Biochemist: A cysteine beside a tryptophan, in a loop between a strand and a helix, marks this site on a rhodanese-like domain-containing protein from Periweissella beninensis.

The target sequence: MNMQKKYPSARKNINNNLTPQAIAQSIVSKNSPYFLIDIRKIPDEQHVKYIKSAHSIPRSELRALLPQFDKQKIYIICDWCAGSLASRKAIVTLLDAGLDAHELPGGVDVWYQMNLPTDS

The starting minibinder: SKYLSKSNQGALMFSKKLKELIEKILEENGVDEEVISDEAEEDFEMFAIELMKAGFSPEEIAEKLKEKFFSN

Predicted structure:
Amino acid sequence: MNMQKKYPSARKNINNNLTPQAIAQSIVSKNSPYFLIDIRKIPDEQHVKYIKSAHSIPRSELRALLPQFDKQKIYIICDWCAGSLASRKAIVTLLDAGLDAHELPGGVDVWYQMNLPTDS
Amino acid sequence: SKYLSKSNQGALMFSKKLKELIEKILEENGVDEEVISDEAEEDFEMFAIELMKAGFSPEEIAEKLKEKFFSN
């Protein structure tokens, strides 16, 4: 039996279109449709490896902020790696609110390993 | 970076494989993400990070996560 709610696929959870490189190309443009959310819980100060333009919003804080989210954006959930429970919960939270949400393939760690744009 | 493969493409493939295996474990165990406490979520993540840093493969990581958090 299907044990979890199936994610809506209206805007596609298409890994080929959401490669780290394609997202990096998009976010350096002035009209990127992507809104990157870094959901990592940072226990001990500032991480100096932020994805460029990403917004730091820990997963546990997302639900309270949902009314402020722009429905026109495509939200990219960034955790230190892909497949975390936090990423799954974040995506479900945003999808249930009618927002378009996808996971960053490979998470922040792969982004850094590929030397894609970061802020420190 | 040795818990990820040596190439950029290999690192992405490692991550995608691990994600697939974790999703399968969650599905097989009927996990409802809404009932997972914040503490359990953090413990799961920290353990996975430790295993990646130790150099385990995606299959080994997934099996150890399954054993630690979903053993029946």
């Amino acid at each position: 039996m299907n044990m979890q709610k199936k994610y809506p696929s209206a805007r596609k959870n298409i890994n080929n279109n959401l490669t780290p490189q394609a997202i990096a190309q998009s976010i350096v443009s002035k009209n990127s449709p992507y809104f990157l959310i870094d959901i990592r819980k940072i226990p001990d100060e500032q991480h100096v490896k932020y994805i460029k333009s990403a917004h730091s919003i820990p997963r546990s804080e997302l639900r309270a902020l949902l009314p402020q989210f722009d429905k026109q954006k495509i939200y990219i959930i960034c955790d230190w790696c892909a497949g975390s429970l936090a990423s799954r919960k974040a995506i479900v939270t945003l999808l249930d609110a009618g927002l378009d949400a996808h996971e960053l393939p490979g998470g922040v760690d792969v982004w850094y390993q590929m030397n894609l744009p970061t802020d420190s | 970076s040795k818990y990820l493969s040596k190439s950029n493409q290999g690192a992405l493939m490692f991550s995608k494989k691990l994600k697939e295996l974790i999703e399968k474990i969650l599905e097989e165990n009927g996990v409802d993400e809404e009932v997972i406490s914040d503490e359990a979520e953090e413990d799961f993540e920290m353990f996975a990070i430790e295993l990646m840093k130790a150099g385990f493969s995606p299959e080994e990581i997934a099996e150890k996560l399954k054993e630690k958090f979903f053993s029946n």

Structural biologist: Every structure and binding effect here is computed, not measured. Mutations are always in the binder, and the residues they contact are the target's. Each design is compared with the baseline, the best so far.

Biochemist: Glutamate 45, in the second helix, lies against Trp80 and hydrogen-bonds to it, near the like-charged Asp79. Is predicted binding worse or better with glutamate 45 to aspartate?

Structural biologist: Much better, and this becomes the baseline. Asp45 stays near Asp79 but leaves Trp80, settling against Ser84 and Leu85 and hydrogen-bonding to the backbone of Leu85 and Ala86. Those residues begin a helix, so the shorter side chain probably places its carboxylate over their free amide groups.

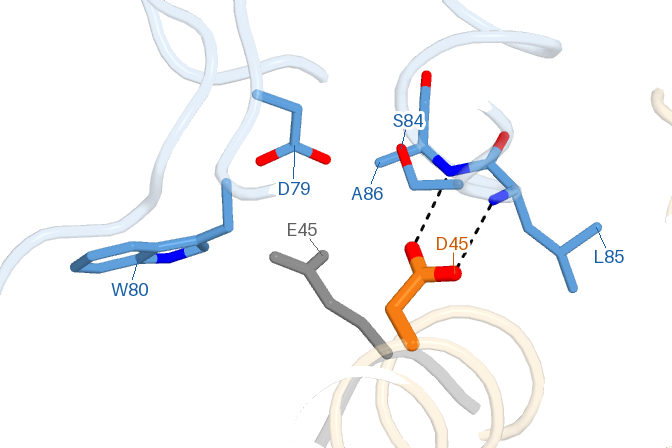
Glutamate 45 to aspartate near Trp80, Leu85 and Ala86, with the old side chain gray, the new one orange and target residues blue. Dashes in these pictures mark polar contacts in a single prediction; some don't hold up in repeat predictions, and the text doesn't count them.

Biochemist: Rate serine 15 to asparagine with asparagine 29 to threonine. Both are in the first helix, where Ser15 grazes Ala82, Gly106 and Val110, and Asn29 has no lasting contact.

Structural biologist: Positive for predicted affinity, and both join the baseline. Asn15 lies against Cys81 and hydrogen-bonds to the backbone of Ala82 and Gly106, while Thr29 stays clear. An amide bridging the target's loops is a plausible reason, though neither mutation appears alone.

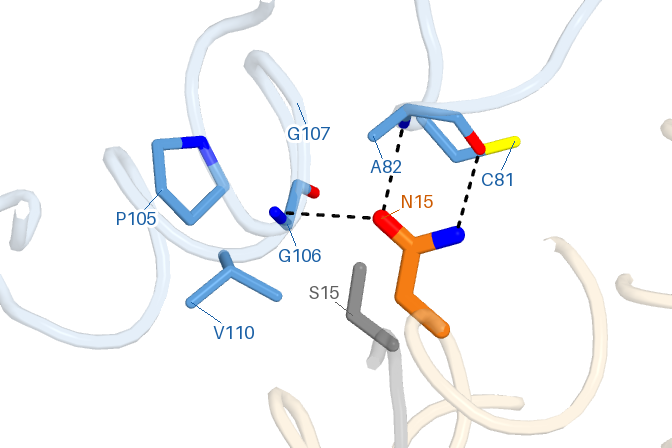
Serine 15 to asparagine near Cys81, Ala82 and Gly106.

Biochemist: Ile36, in the connecting loop, rests on Leu85, and Glu42 pairs with Lys41. Is isoleucine 36 to valine with glutamate 42 to aspartate worse than the baseline?

Structural biologist: Yes, it is predicted to be worse. Asp42 keeps the salt bridge, and Val36 retains a backbone hydrogen bond to Lys89 but loses Leu85. That lost hydrophobic contact may matter, although this pair cannot settle it.

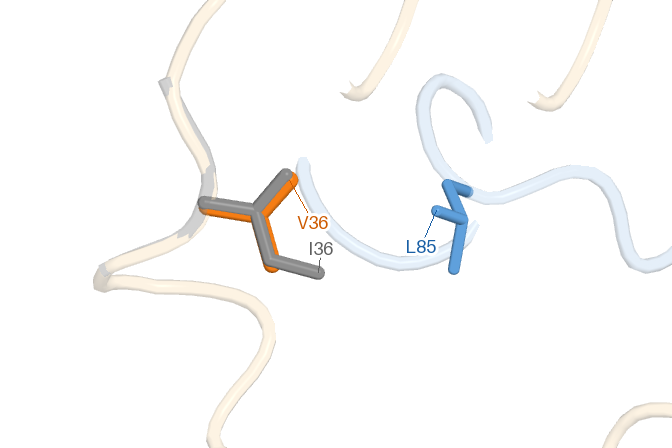
Isoleucine 36 to valine beside Leu85.

Biochemist: Glu23 forms a salt bridge with Arg88, and Leu26 leans on Leu85 and Arg88. Would binding suffer with glutamate 23 to aspartate and leucine 26 to glutamine?

Structural biologist: Yes, modelled binding would suffer. Asp23 keeps its bridge and touches Arg11. Gln26 hydrogen-bonds to Arg88 but leaves Leu85, and binder Glu33 loses its bridge to Arg88. The new contacts perhaps fail to repay those losses.

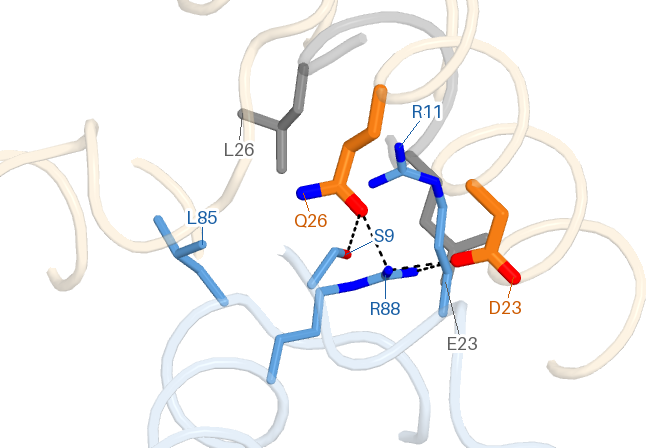
Glutamate 23 to aspartate and leucine 26 to glutamine near Arg11, Leu85 and Arg88.

Biochemist: Lys19 lies across Ala82 and Gly83 and pairs with Glu103. Is lysine 19 to arginine worse or better?

Structural biologist: Worse, by prediction. Arginine keeps the same partners, so the contacts don't explain it.

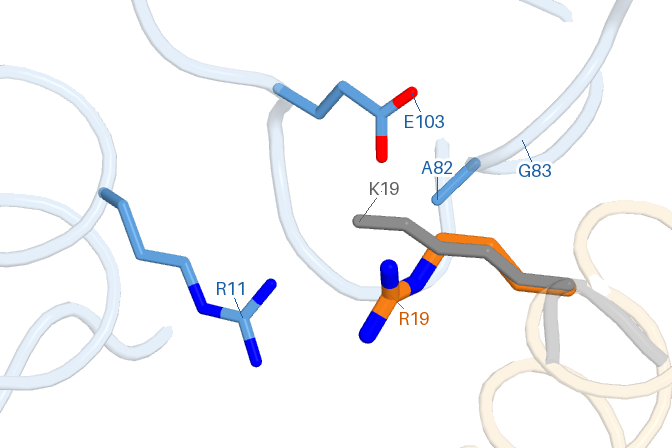
Lysine 19 to arginine near Ala82, Gly83 and Glu103.

Biochemist: Rate glutamate 42 to aspartate alone, at the salt bridge with Lys41.

Structural biologist: Null for computed affinity, most likely, so the baseline stays. Asp42 touches Lys41 and keeps the bridge. Either acid seems to serve, which points to Val36 as the earlier pair's liability.

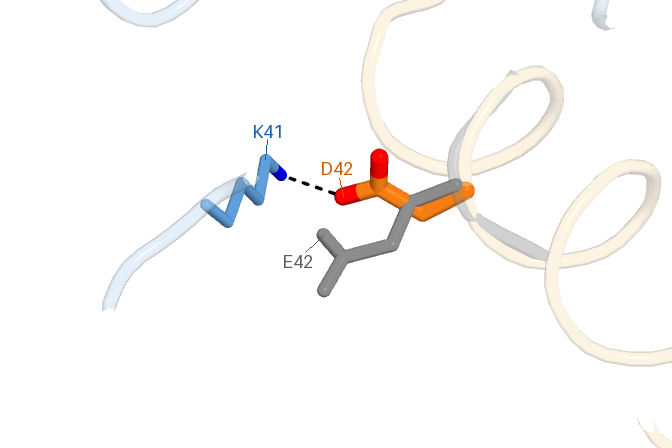
Glutamate 42 to aspartate beside Lys41.

Biochemist: Next come lysine 19 to tyrosine, at the Glu103 bridge, and glutamate 41 to proline. Glu41 pairs with Arg59 and Lys89 and rests on Leu85 and Ala86. Is this design worse than the baseline?

Structural biologist: Yes, far worse in the prediction, and the binder shifts position. Tyr19 still touches Gly83 and Pro41 keeps its packing, but both positions lose their salt bridges. Proline may also distort the second helix.

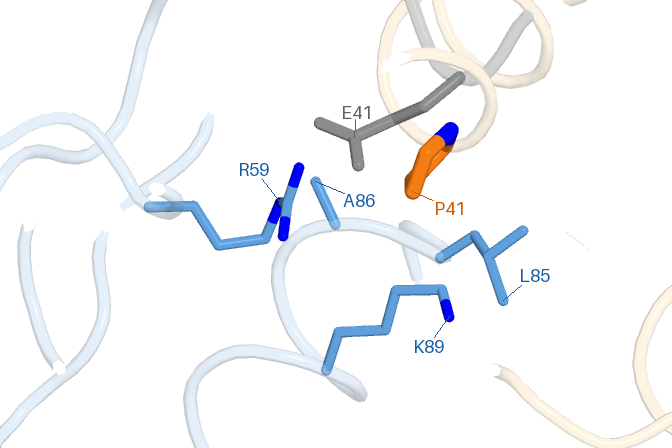
Glutamate 41 to proline near Arg59, Leu85, Ala86 and Lys89.

Biochemist: Would binding suffer with lysine 19 to alanine and leucine 26 to arginine, at the contacts with Glu103 and with Leu85 and Arg88?

Structural biologist: Yes, predicted binding would suffer badly, and the binder moves again. Ala19 touches only Ala82, while Arg26 keeps its neighbors but brings positive charge up to Arg88. The missing bridge and the repulsion could both contribute.

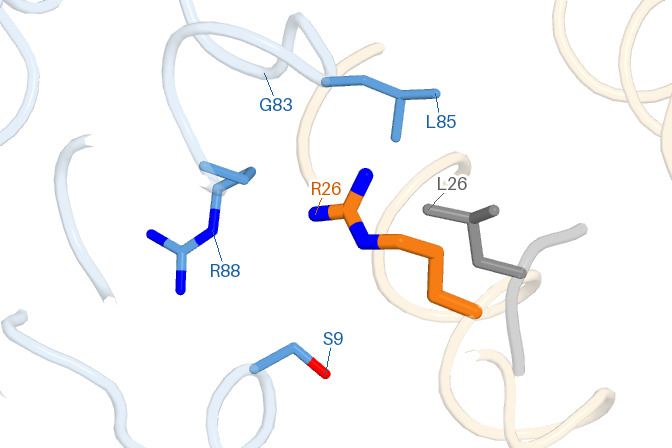
Leucine 26 to arginine near Leu85 and Arg88.

Biochemist: Asn8 touches Met114, and Leu12 nestles against Pro20, Pro105 and Val110. Is asparagine 8 to isoleucine with leucine 12 to phenylalanine worse or better?

Structural biologist: Much worse, as modelled. Ile8 stays on Met114, and Phe12 adds Gly106 and Met114 to its partners, but binder Asn15 loses Cys81 and its Gly106 hydrogen bond. Extra bulk may displace the first helix.

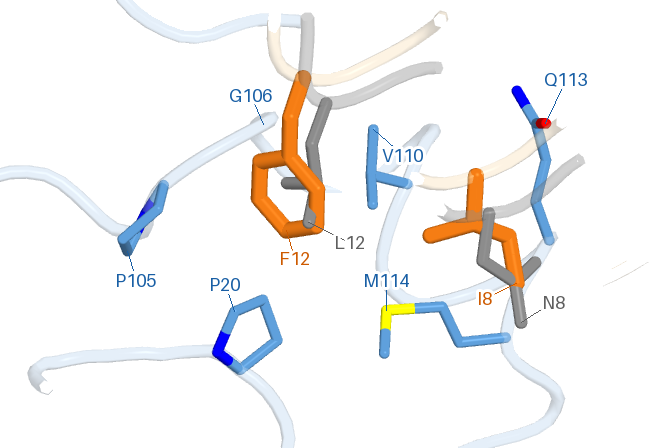
Asparagine 8 to isoleucine and leucine 12 to phenylalanine near Pro20, Pro105, Val110 and Met114.

Biochemist: Ala11 just brushes Val110 and Gln113. How does alanine 11 to glutamine rate?

Structural biologist: Negative for predicted affinity, most likely. Gln11 makes no firmer contact, while binder Ser7 loses its backbone hydrogen bond to Gln113 and binder Lys19 leaves Ala82. Why is unclear.

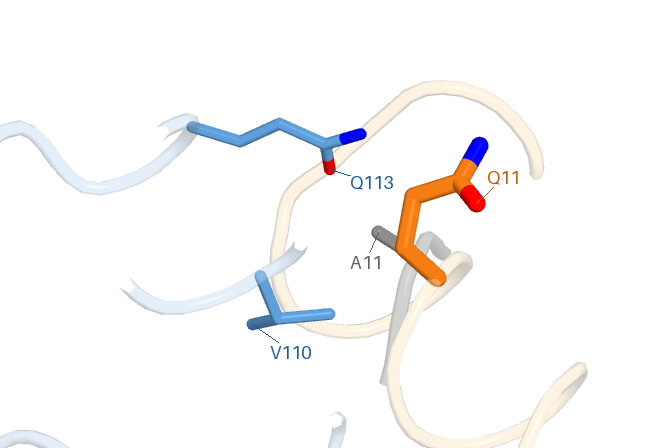
Alanine 11 to glutamine near Val110 and Gln113.

Biochemist: Is leucine 12 to phenylalanine alone, on that Pro20, Pro105 and Val110 patch, worse than the baseline?

Structural biologist: Yes, it is computed to be far worse. Phe12 now touches only Pro105, and binder Asn15 suffers the same losses. The ring is enough by itself, probably because it cannot fit without disturbing its neighbors.

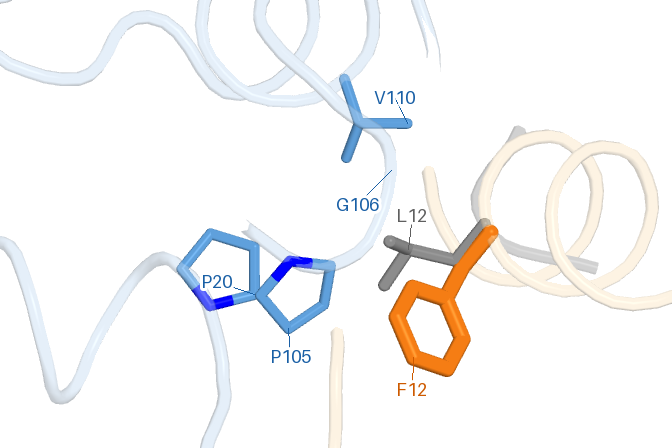
Leucine 12 to phenylalanine near Pro20, Pro105 and Val110.

Biochemist: Would binding suffer with glutamate 41 to glutamine, at the bridges to Arg59 and Lys89?

Structural biologist: No, it is expected to hold steady, and the baseline stays. Gln41 hydrogen-bonds to Arg59 and still rests on Leu85, Ala86 and Lys89. The charge seems dispensable, perhaps because binder Asp38 also pairs with those basic residues.

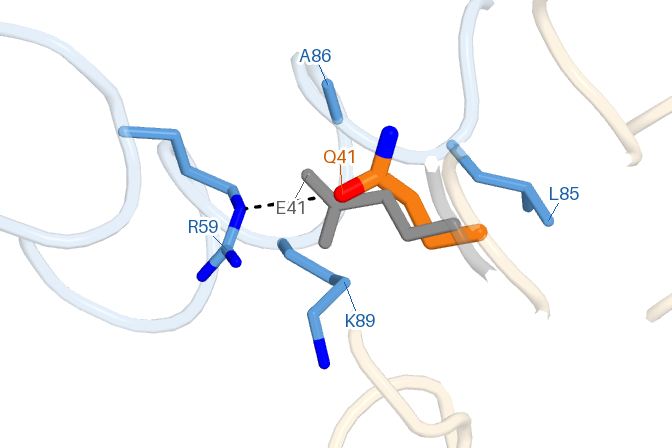
Glutamate 41 to glutamine near Arg59, Leu85, Ala86 and Lys89.

Biochemist: Is binding worse or better with lysine 19 to arginine, facing Glu103, plus isoleucine 36 to valine, facing Leu85?

Structural biologist: Worse, the prediction says. Val36 again loses Leu85. Arg19 keeps Glu103 but approaches the like-charged Arg88, which loses its bridges to binder Glu23 and Glu33. Either mutation could contribute.

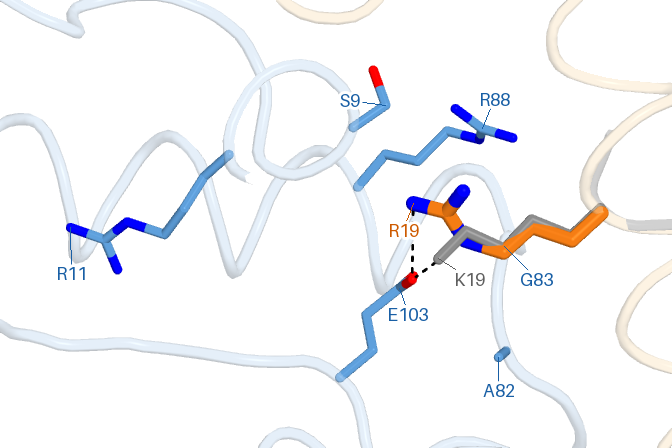
Lysine 19 to arginine near Ala82, Arg88 and Glu103.

Biochemist: Rate leucine 12 to phenylalanine, on the proline patch, with isoleucine 22 to valine. Ile22 only skims Gly83.

Structural biologist: Strongly negative for modelled affinity. Val22 skims Gly83 too, Phe12 keeps only Pro105, and binder Asn15 again loses its Gly106 bond. Phenylalanine alone behaves similarly, so it probably accounts for this.

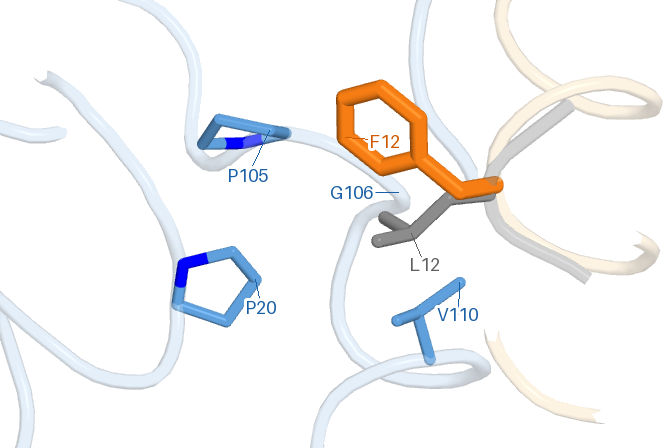
Leucine 12 to phenylalanine near Pro20, Pro105, Gly106 and Val110.

Biochemist: Leu26 covers Leu85 and Arg88, while Glu33 pairs with Arg88 and touches Lys89. Is leucine 26 to glutamate with glutamate 33 to aspartate worse than the baseline?

Structural biologist: Yes, predicted binding is far worse. Both new acids pair with Arg88. Glu26 bonds to the Met1 backbone but leaves Leu85, which Asp33 now touches, and binder Asn15 loses its Gly106 bond. Charge may be a poor substitute for leucine here, though the mutations aren't separated.

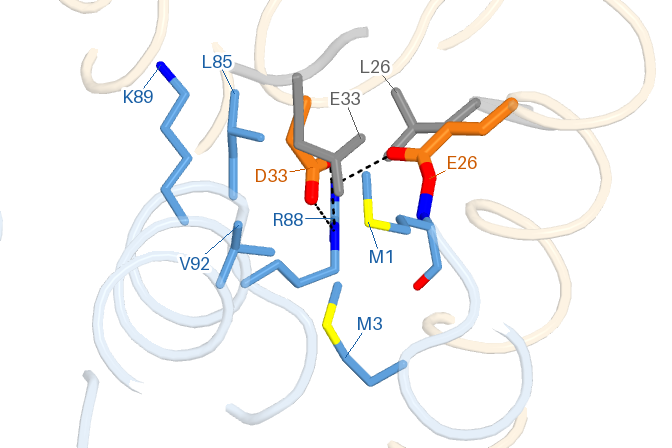
Leucine 26 to glutamate and glutamate 33 to aspartate near Met1, Leu85, Arg88 and Lys89.

Biochemist: Leu4 touches Asp109, and Lys19 has its Glu103 bridge. Would binding suffer with leucine 4 to isoleucine and lysine 19 to glutamine?

Structural biologist: Yes, severely, according to the prediction. Ile4 makes no lasting contact, and Gln19 stays over Ala82 and Gly83 without a charge for Glu103. Both losses may count.

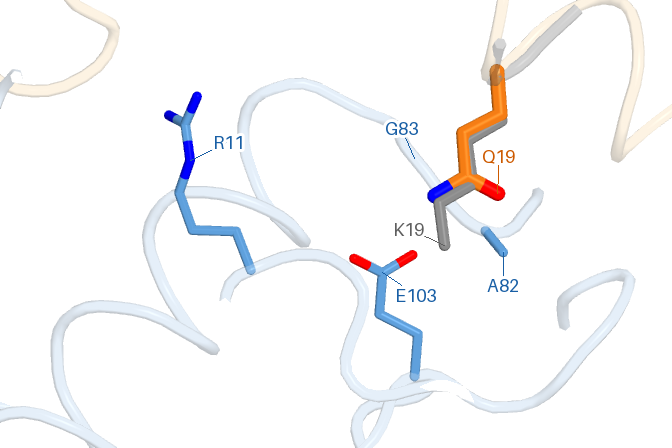
Lysine 19 to glutamine near Ala82, Gly83 and Glu103.

Biochemist: Asn15 touches Cys81 and bonds to the Ala82 and Gly106 backbone. Is asparagine 15 to glutamate worse or better?

Structural biologist: Worse, as computed. Glu15 bonds to both residues but loses Cys81, and binder Leu12 slips off Pro20. The longer, charged side chain probably fits less snugly.

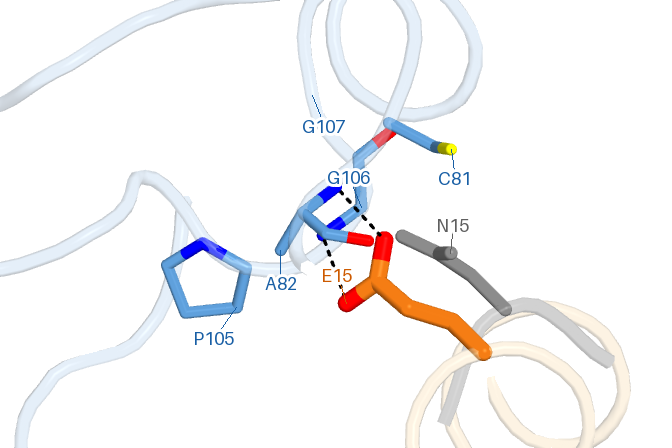
Asparagine 15 to glutamate near Cys81, Ala82 and Gly106.

Biochemist: Rate aspartate 45 to asparagine. Asp45 bonds to the Leu85 and Ala86 backbone, close to Asp79.

Structural biologist: Strongly negative for predicted affinity. Asn45 hydrogen-bonds to Asp79 and abandons that backbone. Capping the helix with a carboxylate apparently outweighs the nearby like charge.

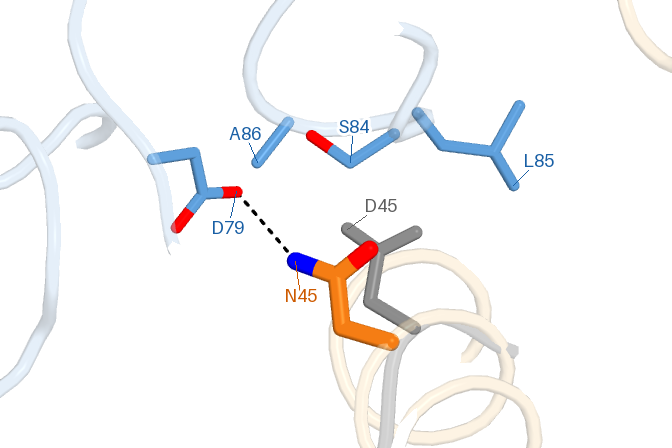
Aspartate 45 to asparagine near Asp79, Leu85 and Ala86.

Biochemist: Which design is best overall?

Structural biologist: The one carrying glutamate 45 to aspartate, serine 15 to asparagine and asparagine 29 to threonine. It is predicted to bind far better than the start, with a confidently modelled interface.

Its sequence: SKYLSKSNQGALMFNKKLKELIEKILEETGVDEEVISDEAEEDFDMFAIELMKAGFSPEEIAEKLKEKFFSN

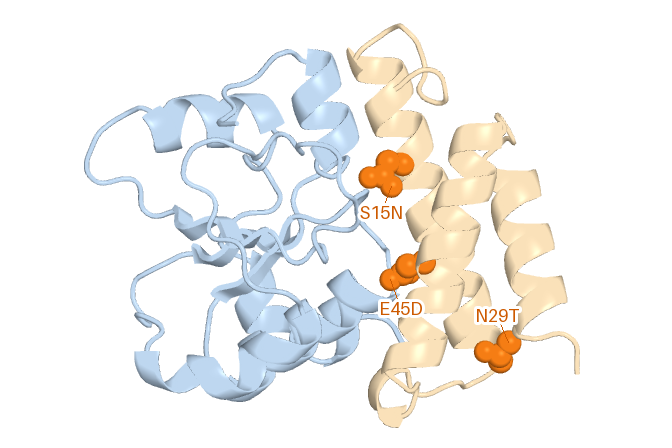
The final complex, with the target pale blue, the binder pale orange and side chains that differ from the start as orange spheres.

Biochemist: What does this target want from a binder?

Structural biologist: The predictions favor short polar side chains that meet its exposed backbone: aspartate at binder position 45 for Leu85 and Ala86, and probably asparagine at 15 for Ala82 and Gly106. They favor leucine at 12 for the proline patch and lysine at 19 for Glu103. Leucine at 26 and isoleucine at 36 seem to suit Leu85, with binder acids facing Arg59, Arg88 and Lys89, though that evidence is less direct. Position 41 tolerates glutamine, and 42 takes either acid. They argue against phenylalanine at 12, glutamine at 11, glutamate at 15, arginine at 19, and either lengthening or neutralizing the aspartate at 45.